A helical tyrosine sits at the heart of the site on this target, an archaeal DUF433 domain-containing protein, and all three CDR loops of a nanobody binder gather around it. The structures described here, and the effect of each mutation, come from computational predictions rather than measurements.

Target sequence: MVELNEGLFIVKTKGIVGGVARIKGSRVRVSDIAVDYDYHGLSPEEIAEQYPTISASDVHAALSYYRENPGKIREEIKERENAFKER

Starting nanobody: AVQLQASGGGFVQPGGSLRLSCAASGFTFSRSAMNWFRQAPGKEREFVSEILPKGGRTYYADSVKGRFTISRDNSKNTVYLQMNSLRAEDTATYYCAKLEIDRGGYGAIYYWGQGTQVTVSS

Modelled complex:
């Protein structure tokens, strides 16, 4: 039997958040975590506090995926378009 | 209002070096990703380099890797581009930009500064 640090892992599912990499069992994308971490400077613990469906362990898994797939995740971040510029 | 002022351009011979600076104001500089882009006449503006606020991670276009170095000084609200081993194809107007990315997933927005001209010619 596999040892049970079975925290969540990263999955892609057609039809769920556009099929992009996400934390299993949630709609939180790896790119969401990457933006919080690299562009807004939140710690993994602060990030986990923002998303009730994920743990700090999940955040670390997403960050590991991001480190291994930086080009793909950066493309996802940059291809977002701001549909609203007004406030 | 976001203000970005690029400077340091000029004429240089092939193989030479220039250092561009971009002074920033009107936003929290230390929390912002900063970018350099360039545009030659008749061409689309192209990515040159990015430096992230956290950890100082950097990214480069393949055409400039190993020759250009992006850096930042948060105490001076300034981002730099050290350009070494310049080539004629580096001739362009260079722009610094602030990148803003919403946490709501509503897009990435660049705020552009005025450009500074770099001309590499013998």
């Amino acid at each position: 039997m596999v040892e049970l640090n079975e925290g969540l892992f990263i999955v892609k599912t057609k039809g769920i958040v556009g099929g992009v990499a996400r934390i299993k069992g949630s709609r939180v994308r790896v790119s969401d975590i990457a933006v919080d971490y690299d562009y807004h400077g939140l710690s993994p613990e602060e990030i986990a506090e923002q998303y009730p469906t994920i743990s700090a362990s999940d955040v670390h898994a997403a960050l590991s995926y991001y480190r291994e797939n930086p080009g793909k995740i950066r493309e996802e971040i940059k291809e977002r378009e701001n549909a609203f510029k007004e406030r | 209002a976001v203000q970005l002022q690029a400077s340091g351009g000029g004429f240089v011979q092939p193989g030479g070096s220039l250092r561009l600076s971009c002074a920033a104001s009107g936003f929290t500089f230390s929390r912002s990703a900063m970018n350099w882009f360039r545009q030659a006449p008749g061409k689309e503006r192209e990515f040159v380099s990015e430096i992230l606020p956290k950890g100082g991670r950097t990214y480069y276009a393949d055409s400039v890797k190993g020759r250009f170095t992006i850096s930042r000084d948060n105490s001076k609200n300034t981002v730099y581009l050290q350009m070494n081993s310049l080539r004629a194809e580096d001739t362009a107007t260079y722009y610094c930009a602030k990148l803003e990315i919403d946490r709501g997933g509503y897009g990435a927005i660049y705020y552009w500064g005025q450009g500074t001209q770099v001309t590499v010619s013998s």

Residues are numbered sequentially along each chain, not by an antibody scheme. The central tyrosine is target Tyr39, touched by binder Ala33, Glu50, Leu52, Pro53, Leu99 and Ile101. Each round makes one mutation in the parent, the best nanobody so far, and compares the two.

## Round 1: Gly105→Glu

Gly105, in CDR3, only grazes target Arg29 and Arg80. With glutamate in its place, the variant scores level with the parent, which is retained. The new side chain finds no lasting contact, so having arginines in the neighborhood is apparently not enough to produce a salt bridge.

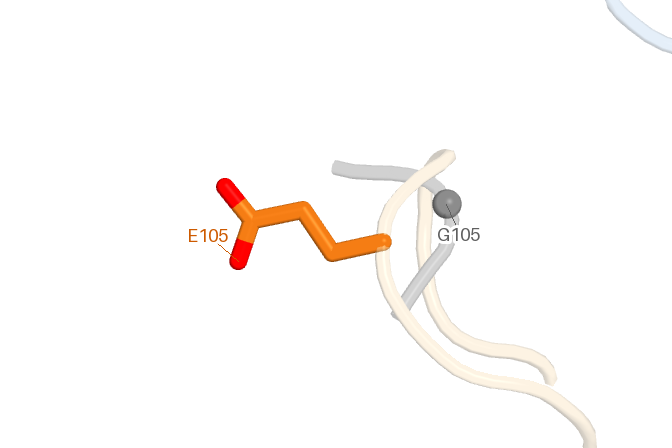
Gly105→Glu, with the old binder laid onto the new pose, the old residue gray and the new orange; target residues, blue in other close-ups, are too distant to draw. Dashes in these pictures mark polar contacts in a single prediction; the text goes by what most predictions agree on, which may be fewer bonds.

## Round 2: Arg57→Ile

In CDR2, isoleucine replaces an arginine that forms a salt bridge with target Asp38. Predicted binding is essentially unchanged, and the parent stays. Ile57 only brushes Asp38, while binder Arg103 gains a hydrogen bond to target Gln50. Either the salt bridge contributes little or its loss is offset.

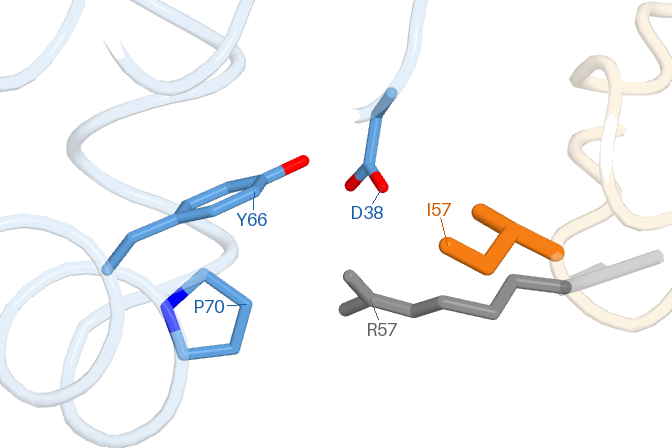
Arg57→Ile beside target Asp38, Tyr66 and Pro70.

## Round 3: Arg103→Trp

Arg103, in CDR3, pairs with the charge of target Asp36 and rests against target His40 and Gln50. The tryptophan variant underperforms in silico and is dropped. Its pose is too uncertain for contacts to be read. A likely reason for the decline is that a rigid, neutral ring cannot replace arginine's flexible reach to a carboxylate.

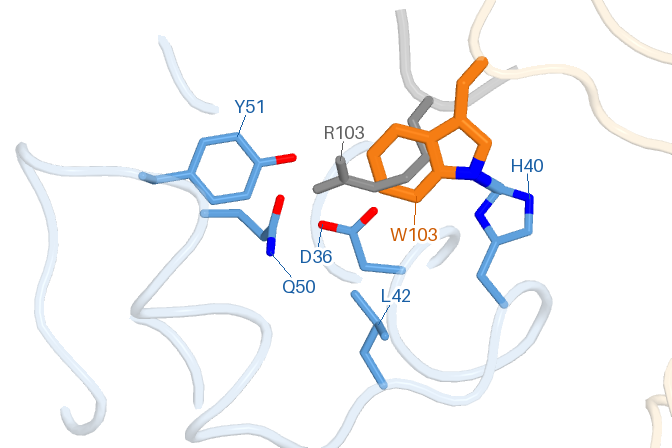
Arg103→Trp with target Asp36, His40, Leu42, Gln50 and Tyr51.

## Round 4: Arg57→Val

Binder Arg57, still paired with target Asp38 in the parent, now becomes valine. The mutation is expected neither to help nor to hurt, and is not kept. Val57 has no consistent contact with the target, although binder Tyr110 now leans on target Phe84. Together with the isoleucine result, this suggests that the salt bridge at position 57 is dispensable.

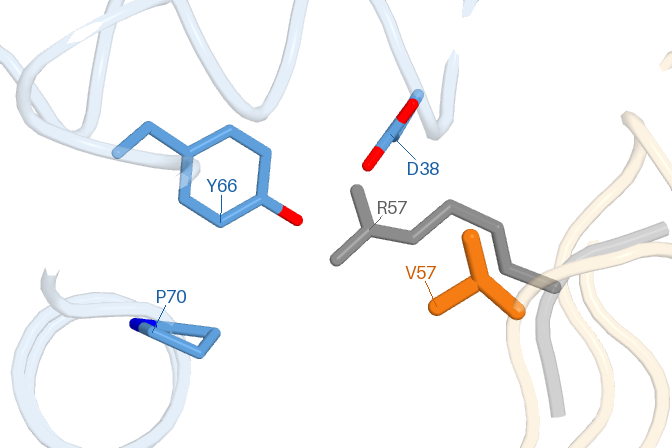
Arg57→Val beside target Asp38, Tyr66 and Pro70.

## Round 5: Leu52→Lys

Leu52, in CDR2, lies against target Asp38 and Tyr39. With lysine here, the nanobody is predicted to bind worse, so leucine remains. No reliable pose emerges. Although Asp38 might seem a natural partner for lysine, the position probably needs a branched, nonpolar surface against the tyrosine, where burying a charge would be costly.

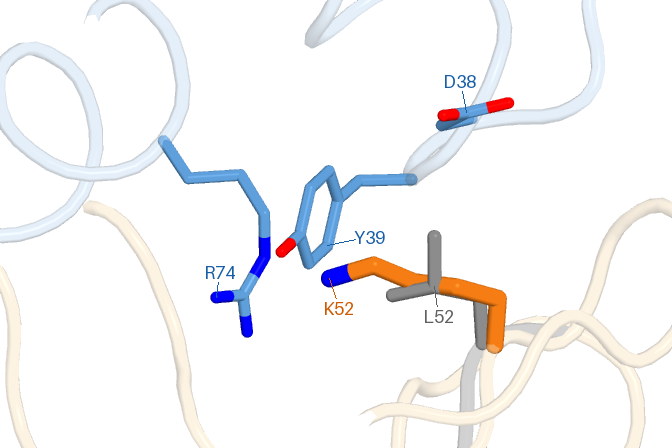
Leu52→Lys laid onto the parent's pose, with target Asp38, Tyr39 and Arg74.

## Round 6: Leu99→Arg

Arginine replaces Leu99, which meets target Tyr39 from CDR3. The variant scores below the parent and is set aside. It cannot be placed on the target with confidence. Plausibly, a long, charged side chain disrupts the hydrophobic packing around the tyrosine ring and is repelled by nearby target Lys78.

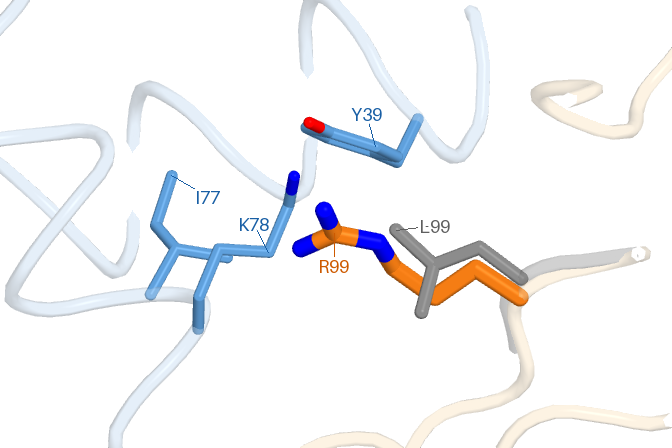
Leu99→Arg laid onto the parent's pose, with target Tyr39, Ile77 and Lys78.

## Round 7: Tyr106→Val

Tyr106, in CDR3, rests on target Phe84. Shrinking it to valine makes no appreciable difference in silico, and the parent is unchanged. Val106 merely skims target Arg80, and binder Tyr110 picks up a hydrogen bond to target Lys78. The aromatic contact seems to be peripheral or easily compensated.

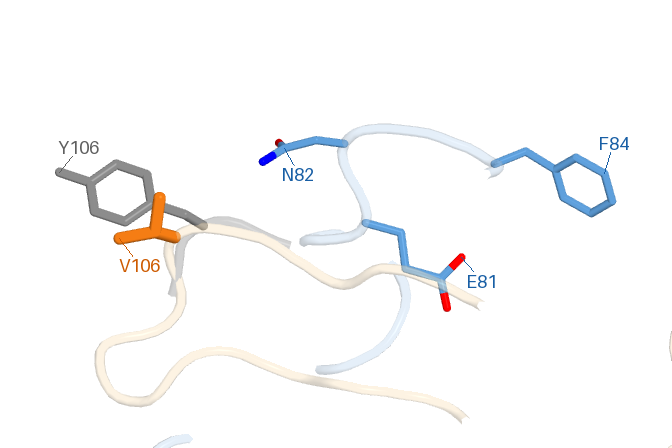
Tyr106→Val with target Glu81, Asn82 and Phe84.

## Round 8: Ile101→Leu

Ile101, in CDR3, nestles against target Val35 and Tyr39, and its backbone hydrogen-bonds to target His40. The leucine variant is predicted to bind about as well as the parent and is not adopted.

Leu101 preserves all of those contacts. Binder Arg103, the Gly104 backbone and Tyr106 gain hydrogen bonds to target Gln50, Arg80 and Arg29, respectively, while Arg103 loses its packing against His40. Either branched hydrophobic shape appears to fit, and the extra bonds bring no net predicted benefit.

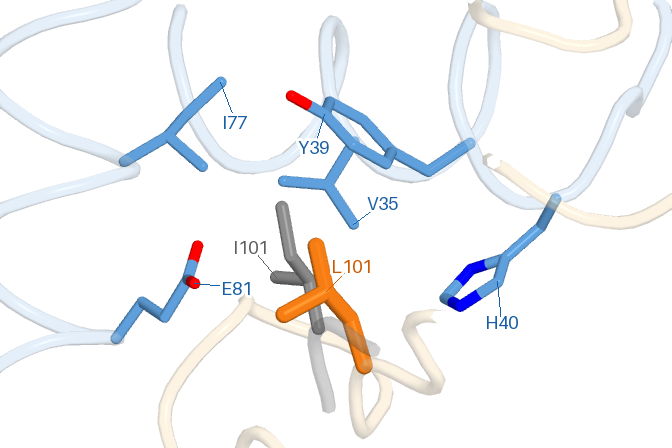
Ile101→Leu among target Val35, Tyr39, His40, Ile77 and Glu81.

## Round 9: Gly107→His

Histidine replaces Gly107, a CDR3 residue in glancing contact with target Arg80, Glu81 and Asn82. The two designs score alike, so glycine stays. His107 only brushes Asn82, suggesting that there is room for a ring here but little for it to grip.

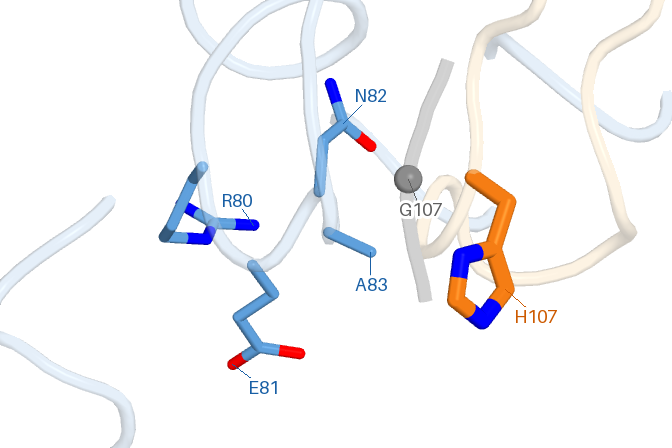
Gly107→His near target Arg80, Glu81, Asn82 and Ala83.

## Round 10: Ile109→Met

Further along CDR3, Ile109 just reaches target Asn82. The methionine variant performs on a par with the parent in silico and is not carried forward. Met109 makes faint contact with target Glu81 and Phe84, which probably amounts to exchanging one marginal interaction for another.

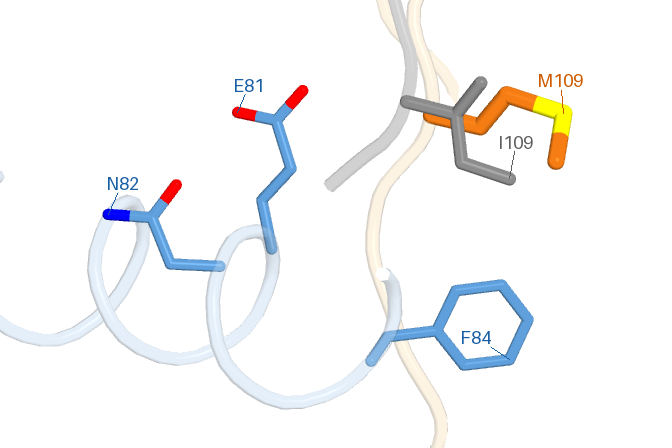
Ile109→Met near target Glu81, Asn82 and Phe84.

## Round 11: Lys54→Asn

Lys54, in CDR2, lies against target Tyr37. The asparagine variant outperforms the parent in silico and takes its place.

Asn54 keeps that packing and adds hydrogen bonds to the backbone of target Tyr37 and Leu42. Binder Arg31, in CDR1, also settles against target Gly41 and forms a salt bridge with target Glu46. Where a helix gives way to a loop, as it does here, backbone groups often lack partners, and a short amide probably meets them better than a long lysine can.

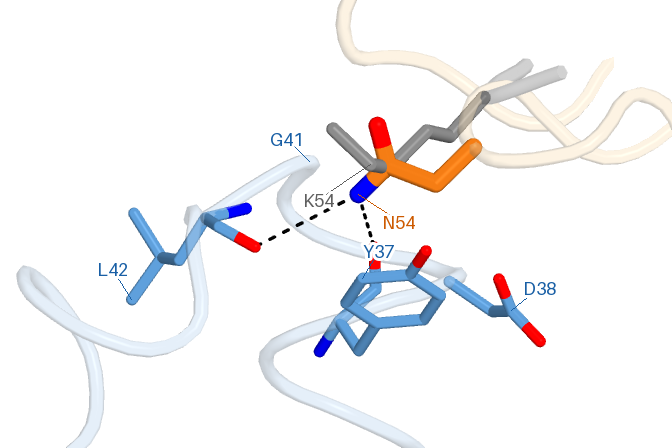
Lys54→Asn with target Tyr37, Asp38, Gly41 and Leu42.

## Round 12: Leu99→Arg

In the parent carrying Asn54, binder Leu99 still contacts target Tyr39 and is again changed to arginine. This variant is predicted to bind far worse and is discarded. Once more, there is no trustworthy pose. The added CDR2 contacts apparently cannot make up for putting a charge into the nonpolar surroundings of the tyrosine ring.

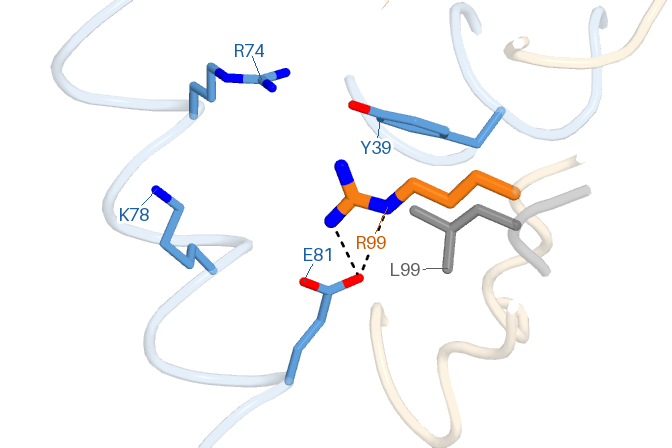
Leu99→Arg with target Tyr39, Arg74, Lys78 and Glu81.

## Round 13: Ala33→Tyr

Ala33, in CDR1, sits directly against target Tyr39. With tyrosine at this position, the design scores far below the parent, and alanine is kept. The prediction gives no dependable arrangement of the complex. Crowding is the likely cause, since a space that suits a methyl group may have no room for an aromatic ring.

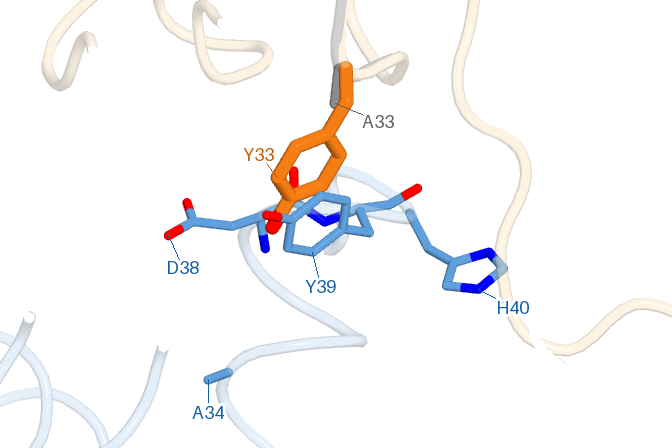
Ala33→Tyr laid onto the parent's pose, with target Ala34, Asp38, Tyr39 and His40.

## Round 14: Gly55→Asp

Gly55, in CDR2, has no persistent contact with the target. Mutating it to aspartate is expected to help, and the design with both Asn54 and Asp55 becomes the parent.

Asp55 presses against target Tyr37, hydrogen-bonds to it and forms a salt bridge with target Arg67. Elsewhere, binder Arg103 loses a hydrogen bond to target Tyr51. The carboxylate reaches partners that glycine cannot, which seems to outweigh that loss.

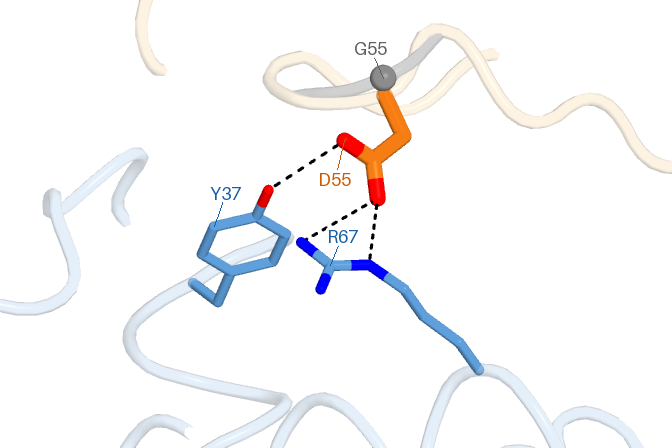
Gly55→Asp with target Tyr37 and Arg67.

## Round 15: Tyr106→Val

In the current parent, binder Tyr106 only grazes target Arg80 and Phe84. Valine again leaves predicted binding about where it was, so tyrosine stays. Val106 holds no stable contact with the target. The same result in two backgrounds suggests that this side chain bears little of the load.

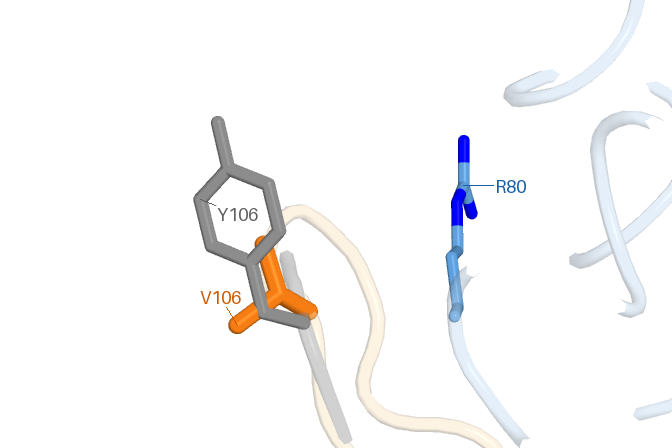
Tyr106→Val near target Arg80.

## Round 16: Pro53→Thr

Threonine replaces Pro53, a CDR2 residue that rests on target Asp38 in this parent. The variant scores above the parent, and the mutation is kept.

Thr53 still lies against Asp38 and hydrogen-bonds to the backbone of target Tyr37, Asp38 and Gly41, while its own backbone bonds to that of Asp38. The backbones of binder Asn54 and Asp55 gain hydrogen bonds to Asp38 too, and binder Ala33 pairs backbone to backbone with target Tyr39. Binder Arg31 loses its backbone bond to Gly41, and binder Arg103 its packing on target His40. Threonine offers a hydroxyl and a backbone NH, both absent from proline, which probably lets the loop fit the helix end more closely.

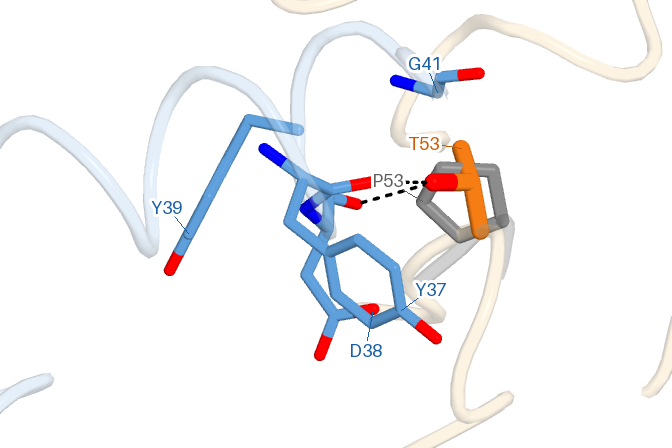
Pro53→Thr with target Tyr37, Asp38, Tyr39 and Gly41.

## The resulting design

The best design overall combines Pro53→Thr, Lys54→Asn and Gly55→Asp, and is predicted to bind far better than the starting nanobody, with a confidently modelled interface.

Final nanobody: AVQLQASGGGFVQPGGSLRLSCAASGFTFSRSAMNWFRQAPGKEREFVSEILTNDGRTYYADSVKGRFTISRDNSKNTVYLQMNSLRAEDTATYYCAKLEIDRGGYGAIYYWGQGTQVTVSS

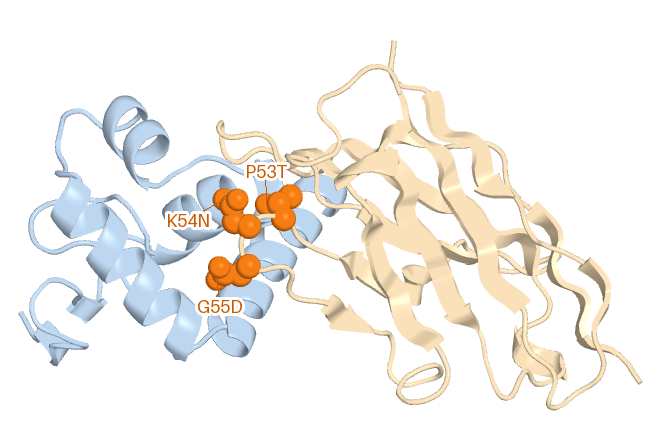
The whole final complex, with the target pale blue, the binder pale orange and the side chains that differ from the start as orange spheres.

The predictions favor a snug, mostly nonpolar pocket around target Tyr39. On the binder, that means a small residue at position 33, leucines at 52 and 99, and isoleucine or leucine at 101. Binder Glu50 hydrogen-bonds to the tyrosine and forms salt bridges with target Arg74 and Lys78, though no mutation tests its importance.

Beside that pocket, they favor short polar side chains in CDR2. Threonine at 53 and asparagine at 54 engage the target backbone between Tyr37 and Leu42, and aspartate at 55 meets target Tyr37 and Arg67, despite lying near the like charge of target Asp38. Each was added on top of the previous gain, so Asp55 and Thr53 may depend on their neighbors. In CDR3, arginine is preferred over tryptophan at 103, opposite target Asp36.

Binder positions 57, 105, 106, 107 and 109 tolerate the substitutions tried but gain nothing from them. The changes to avoid, according to the predictions, are a bulky ring at 33 or 103 and a positive charge at 52 or 99, next to the central tyrosine.